Researcher: An exposed phenylalanine marks this site on a Velvet domain-containing protein from Trichoderma.

The target is: MATIQISSQPAEANAGKTLNPGLTLQQQLEPEPILYFAHAVLLDTAGNEVSGVLQGNKSATGMSAGGGLRYTFADLTITTPGQYYILVNIFRSANGATLLGNAKSNMITVV

The starting minibinder is: MKKYLAIEVEDLKKGTGSVTVDGEKIDLSKSTVKYDDEKKTLKIITESGKVILGRKIDNVDIIYMDKLRKFYIFFLEEN

Predicted starting complex, target first:
Amino acid sequence: MATIQISSQPAEANAGKTLNPGLTLQQQLEPEPILYFAHAVLLDTAGNEVSGVLQGNKSATGMSAGGGLRYTFADLTITTPGQYYILVNIFRSANGATLLGNAKSNMITVV
Amino acid sequence: MKKYLAIEVEDLKKGTGSVTVDGEKIDLSKSTVKYDDEKKTLKIITESGKVILGRKIDNVDIIYMDKLRKFYIFFLEEN
């Protein structure tokens, strides 16, 4: 849990507009970064999953960057005003997909 | 208790590797994986037709990961 950090995110966004900055995560460097991938989920302030509101490319493969392994979500939008968290789950493909951990963003206010 | 899972699928129907659900490891290599969007039901079915997992899941993402050349079904495990 402690090794995965969100390194970039917006604090505010306009509904339906691409998040700026995009969401990025950093973790410890691993062999074969291509085997690692991330999936983004939108949560309300109570921690419940919100369906159909997070749009764009919700998955990303790992890349060597910044002395570690980086995941980048460059085209996400949140279509409904409100207050949310983005939860990012990190997986490794090794005879199936295994959840390695997650990171939750700071609150994002969408107008 | 609850965690997000990813089911790795090679041919849109055939799972690969394994997934652990409720502490039980399920070998997907001999199973068919189906999601019924109308009923919101995920099923994992053996070669003999036995349902080894049948669960209502309100939301799934099914994403093809180009670099891995596999589909992934992402969902929240329910108790």

How do they meet?

Modeller: Binder strands cover that residue, the target's Phe37, and its neighbours His39 and Phe91. All structures and outcomes here are computed, not measured. Each round edits the template, the best binder so far.

Researcher: Binder Tyr4 rests on target Val41, Glu49, Leu87 and Asn89, and binder Lys67 on target Ile34 and Thr61. What about lysine in place of Tyr4 and phenylalanine in place of Lys67?

Modeller: The calculation strongly disfavors the pair and finds no reliable pose. Losing the tyrosine's packing may matter, but either edit could be responsible.

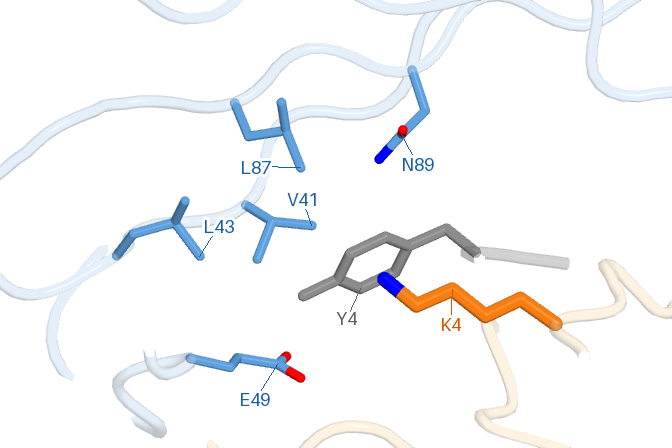
Lysine in place of Tyr4 near Val41 and Leu87, overlaid on the earlier pose, with the old side chain gray, the new orange and target residues blue. Here and below, any dashes link polar atoms that lie close in one sampled model; the discussion ignores those that don't recur across predictions.

Researcher: And valine in place of Tyr4, with tyrosine in place of Asn59, which hydrogen-bonds to target Glu49 and touches Ser51?

Modeller: That is disfavored. Valine only grazes the target, probably lacking reach, and the new tyrosine finds no lasting partner. Binder Met1 gains contacts, but binder Ser18 loses its backbone bond to target Asn95.

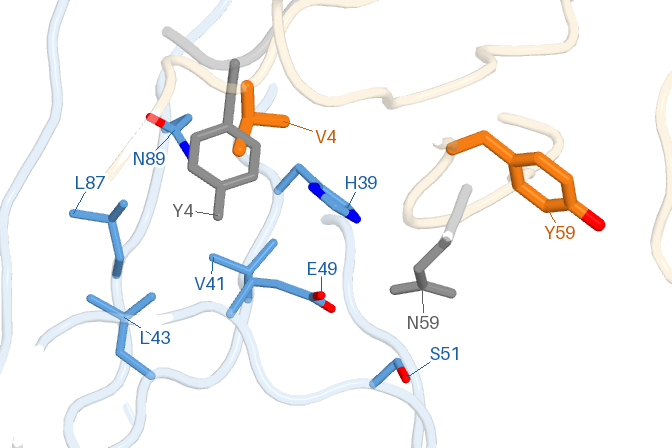
Valine in place of Tyr4 and tyrosine in place of Asn59, near target Val41, Glu49 and Asn89.

Researcher: What about asparagine in place of Gly17, a loop residue skimming target Asn95 and Gly96?

Modeller: The calculation disfavors it. Asparagine makes no stable contact, and binder Ser18 again loses that bond. Glycine may permit a backbone shape that positions its neighbour.

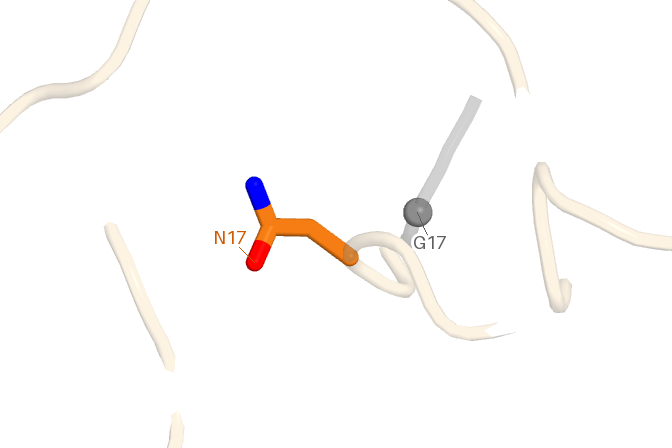
Asparagine in place of Gly17, with the old binder overlaid on the new pose.

Researcher: Binder Glu8 hydrogen-bonds to target Ser93 and the Gly96 backbone. How does tyrosine in place of Glu8 fare?

Modeller: It is heavily disfavored, with no dependable pose. A bulky ring probably fits poorly against this turn of the target.

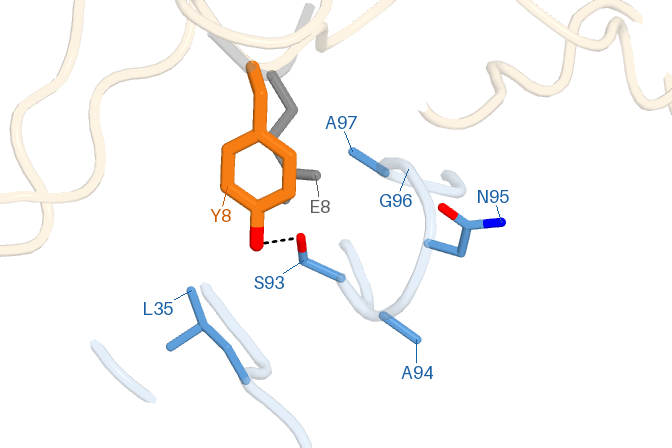
Tyrosine in place of Glu8, near target Ser93 and Gly96.

Researcher: Then serine in place of Glu8, with asparagine in place of Asp61? That aspartate hydrogen-bonds to target His39 and forms a salt bridge with target Lys58.

Modeller: This is strongly disfavored too, and the pose is uncertain. Neutral asparagine cannot keep the salt bridge, a plausible cost, though the serine may contribute.

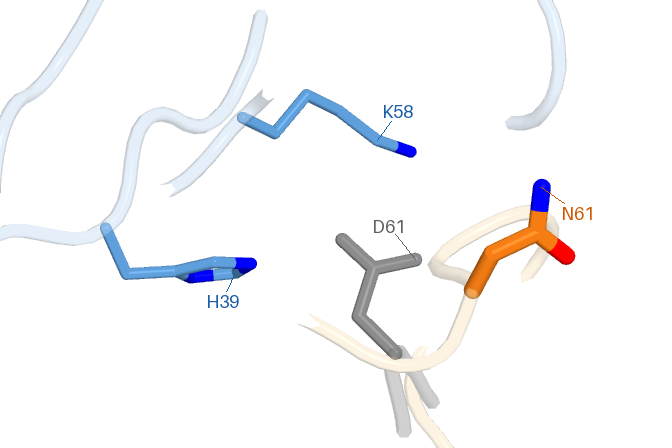
Asparagine in place of Asp61, overlaid on the earlier pose beside target His39 and Lys58.

Researcher: Consider serine in place of Tyr4 and tyrosine in place of Phe74, which lies against target Phe37, His39 and Phe91.

Modeller: The calculation disfavors them by a wide margin, leaving no trustworthy placement. Serine removes a ring, while tyrosine may bury a hydroxyl in a largely nonpolar patch; their effects cannot be separated.

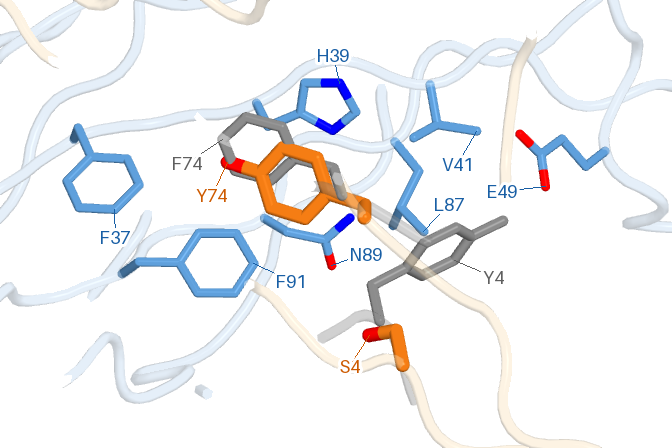
Serine in place of Tyr4 and tyrosine in place of Phe74, overlaid on the earlier pose near target Phe37, Leu87 and Phe91.

Researcher: What about glycine in place of Leu68, which leans on target Leu35 and Phe37?

Modeller: It is favored and becomes the template. Glycine has no steady contact, but the pose shifts. Binder Ser18 gains a hydrogen bond to the target's Asn95 backbone, and binder Thr20 one to target Thr98, while binder Glu8 loses its bond to target Ser93. Glycine's flexibility may let the binder settle differently.

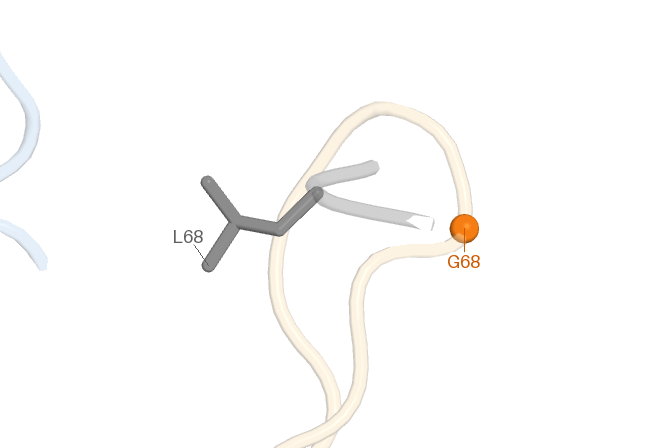
Glycine in place of Leu68, with the old binder overlaid on the new pose.

Researcher: Binder Val19 brushes target Ala97, and binder Asp58 sits near the similarly charged target Glu49. What of leucine in place of Val19 and serine in place of Asp58?

Modeller: The calculation has no real preference, so the template stays. Leucine still only brushes Ala97. Serine hydrogen-bonds to Glu49, but binder Asn59 loses a bond to target Ser51, perhaps cancelling the benefit.

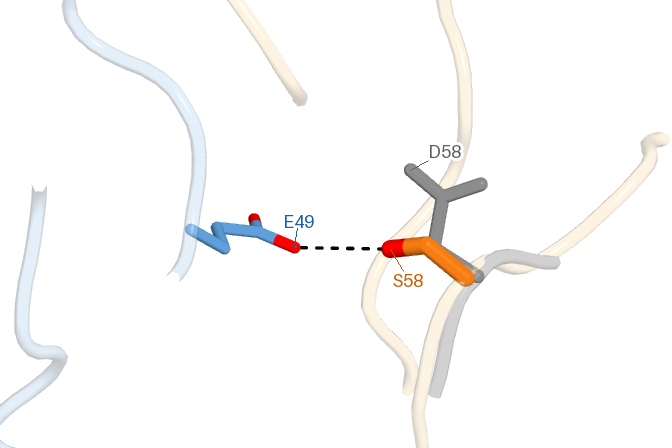
Serine in place of Asp58, beside target Glu49.

Researcher: And valine in place of Ile62, which has no regular contact with the target?

Modeller: It comes out about level and is not kept. Valine also stays off the target, which probably explains the indifference.

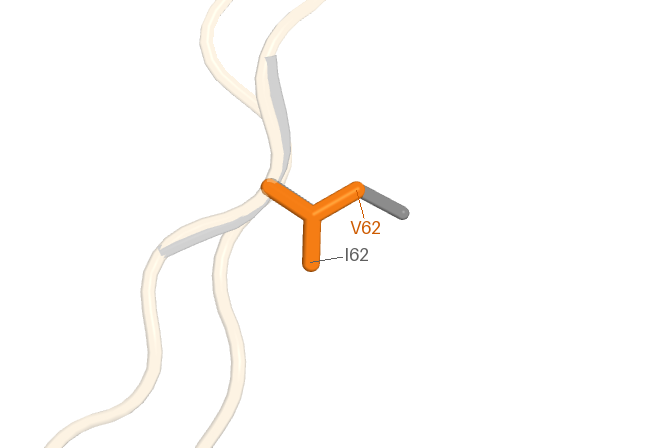
Valine in place of Ile62.

Researcher: In this template, binder Phe71 covers target Leu35, Phe37, Ser93 and Ala97. What about isoleucine in place of Phe71, with leucine in place of Asp61, the partner of target His39 and Lys58?

Modeller: Together they are sharply disfavored, and no convincing pose emerges. Both an aromatic ring and the salt-bridging charge disappear, and either loss could explain it.

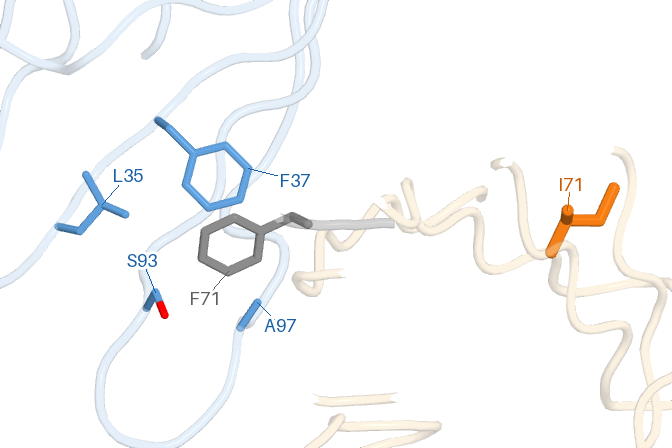
Isoleucine in place of Phe71, overlaid on the earlier pose near target Leu35 and Phe37.

Researcher: How about tyrosine in place of Asp58, beside target Glu49, and isoleucine in place of Phe75, which contacts target His39, Val41 and Glu49?

Modeller: The pair is neither favored nor disfavored, and the template stands. Tyrosine lies against Glu49 and bonds to its backbone, while isoleucine hardly reaches Val41 and Glu49. Gain and loss may balance.

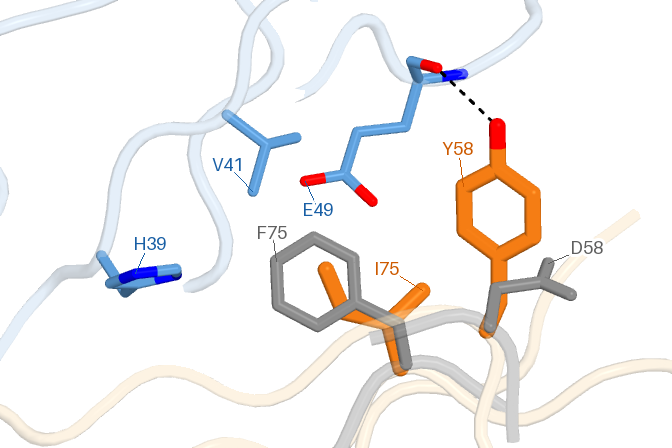
Isoleucine in place of Phe75 and tyrosine in place of Asp58, near target His39, Val41 and Glu49.

Researcher: What does leucine in place of Phe71 do alone, on that patch around target Phe37?

Modeller: The calculation strongly disfavors it and cannot place the binder reliably. Leucine is hydrophobic too, so the patch seems to need the broad, flat ring.

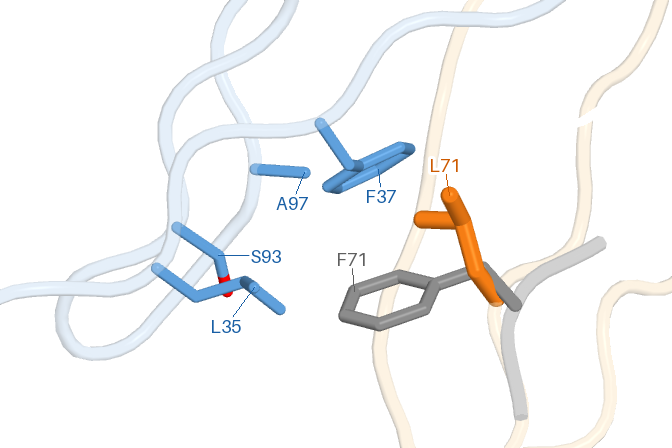
Leucine in place of Phe71, overlaid on the earlier pose near target Leu35 and Phe37.

Researcher: And aspartate in place of Lys25, which just reaches target Ala94 and Asn95?

Modeller: Little changes, and the edit is dropped. Aspartate makes no lasting contact, suggesting that charge matters little at this fringe.

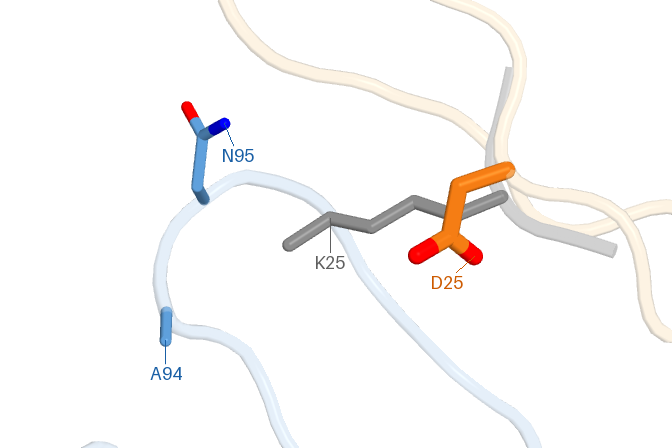
Aspartate in place of Lys25, near target Ala94 and Asn95.

Researcher: Binder Ser18 bonds to the target's Asn95 backbone through its own backbone and side chain. What about threonine in place of Ser18?

Modeller: It is roughly a tie, so serine stays. Threonine keeps those bonds, presumably because it also offers a hydroxyl.

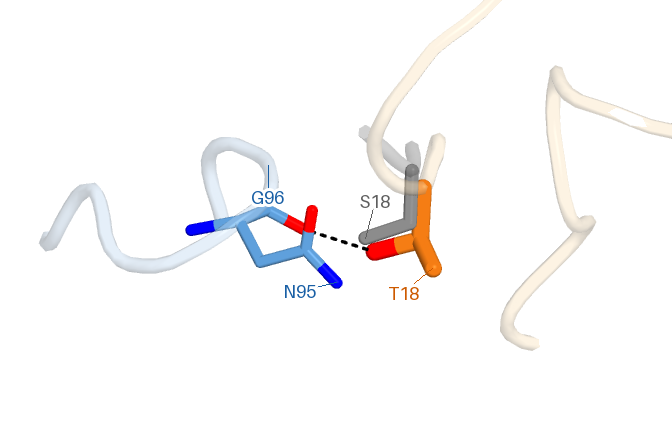
Threonine in place of Ser18, beside target Asn95 and Gly96.

Researcher: Binder Glu8 now only grazes target Ser93, while binder Arg69 hydrogen-bonds to it. What of aspartate in place of Glu8 and histidine in place of Arg69?

Modeller: The calculation disfavors them. Aspartate has no steady partner, and histidine rests on target Leu35 instead of bonding to Ser93. The shorter side chains may fall short, though neither edit is isolated.

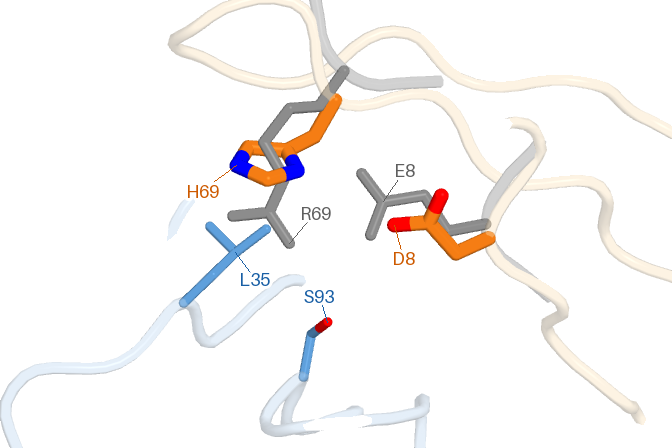
Histidine in place of Arg69 and aspartate in place of Glu8, near target Leu35 and Ser93.

Researcher: Consider asparagine in place of Tyr4, now against target Val41, Leu87 and Asn89, plus lysine in place of Asp58, near target Glu49.

Modeller: That is heavily disfavored. Asparagine hydrogen-bonds to Asn89 but gives up Val41 and Leu87, and lysine merely skims target Asn48 and Glu49. Lost nonpolar packing is a likely cause, although the lysine could share the blame.

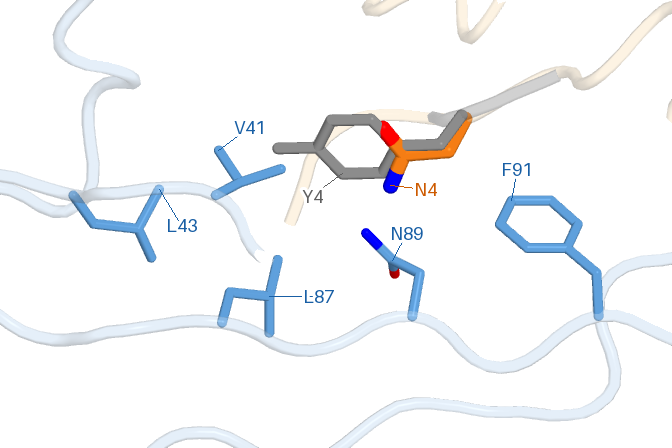
Asparagine in place of Tyr4, near target Val41, Leu87 and Asn89.

Researcher: What about valine in place of Ile63, which touches target Phe37, His39 and Ser59, with serine in place of Phe75, over target His39, Val41 and Glu49?

Modeller: The calculation favors the pair, and both enter the template. Valine keeps the same partners, serine hydrogen-bonds to Glu49, and binder Ile73 gains contact with target Phe37. Smaller side chains may let the strands sit closer, but neither edit alone can be credited.

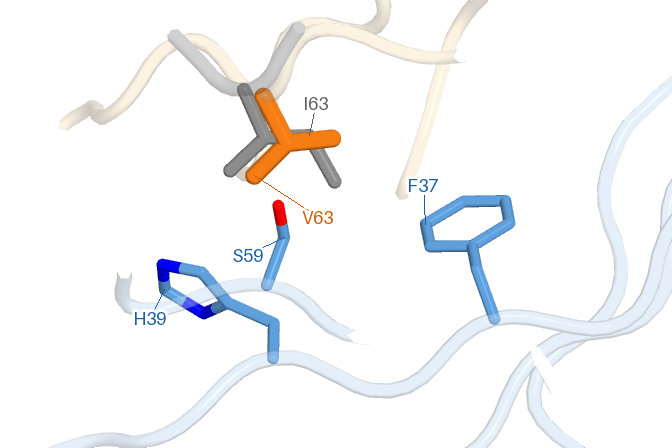
Valine in place of Ile63, against target Phe37, His39 and Ser59.

Researcher: And isoleucine in place of Thr20, which bonds to target Thr98, with arginine in place of Phe71, over target Leu35, Phe37, Ser93 and Ala97?

Modeller: They are strongly disfavored. Isoleucine loses the hydrogen bond, arginine keeps only Phe37, and binder Val63 comes away from target Phe37 and His39. A charge probably suits this mostly nonpolar patch poorly, and the missing hydroxyl may add to the cost.

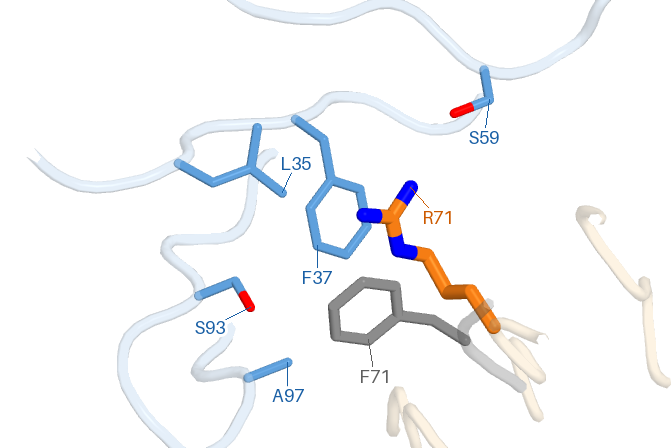
Arginine in place of Phe71, near target Leu35, Phe37 and Ala97.

Researcher: Which design is best overall?

Modeller: The one with glycine in place of Leu68, valine in place of Ile63 and serine in place of Phe75. The calculation strongly favors it over the start and is confident of its interface.

Its sequence is: MKKYLAIEVEDLKKGTGSVTVDGEKIDLSKSTVKYDDEKKTLKIITESGKVILGRKIDNVDIVYMDKGRKFYIFSLEEN

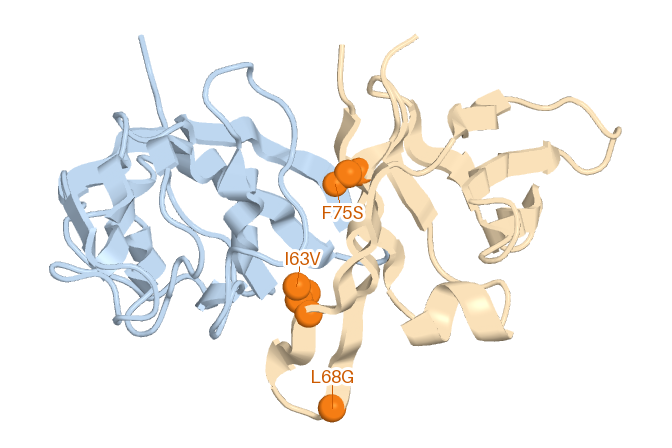
The final complex, with the target pale blue, the binder pale orange and side chains that differ from the start as orange spheres.

Researcher: So what does this target want from a binder?

Modeller: The predictions favor a nonpolar cover around target Phe37, made of an aromatic ring at binder position 71 and aliphatic side chains at 63, 65 and 73. They also favor keeping binder Tyr4 against target Leu87 and Asn89, though every replacement there comes with another edit.

Around that core, the favored design has matched polar partners: binder Asp61 for target His39 and Lys58, binder Arg69 for target Ser93, hydroxyls at binder 18 and 20 for target Asn95 and Thr98, and binder Asn59 and Ser75 for target Glu49. Small residues do well at binder 68 and, alongside Val63, at 75, so more bulk is not always better.

The predictions argue against removing the rings at binder 4 and 71, putting tyrosine at 8 or asparagine at 17, and, on the evidence of paired edits, giving up the negative charge at 61.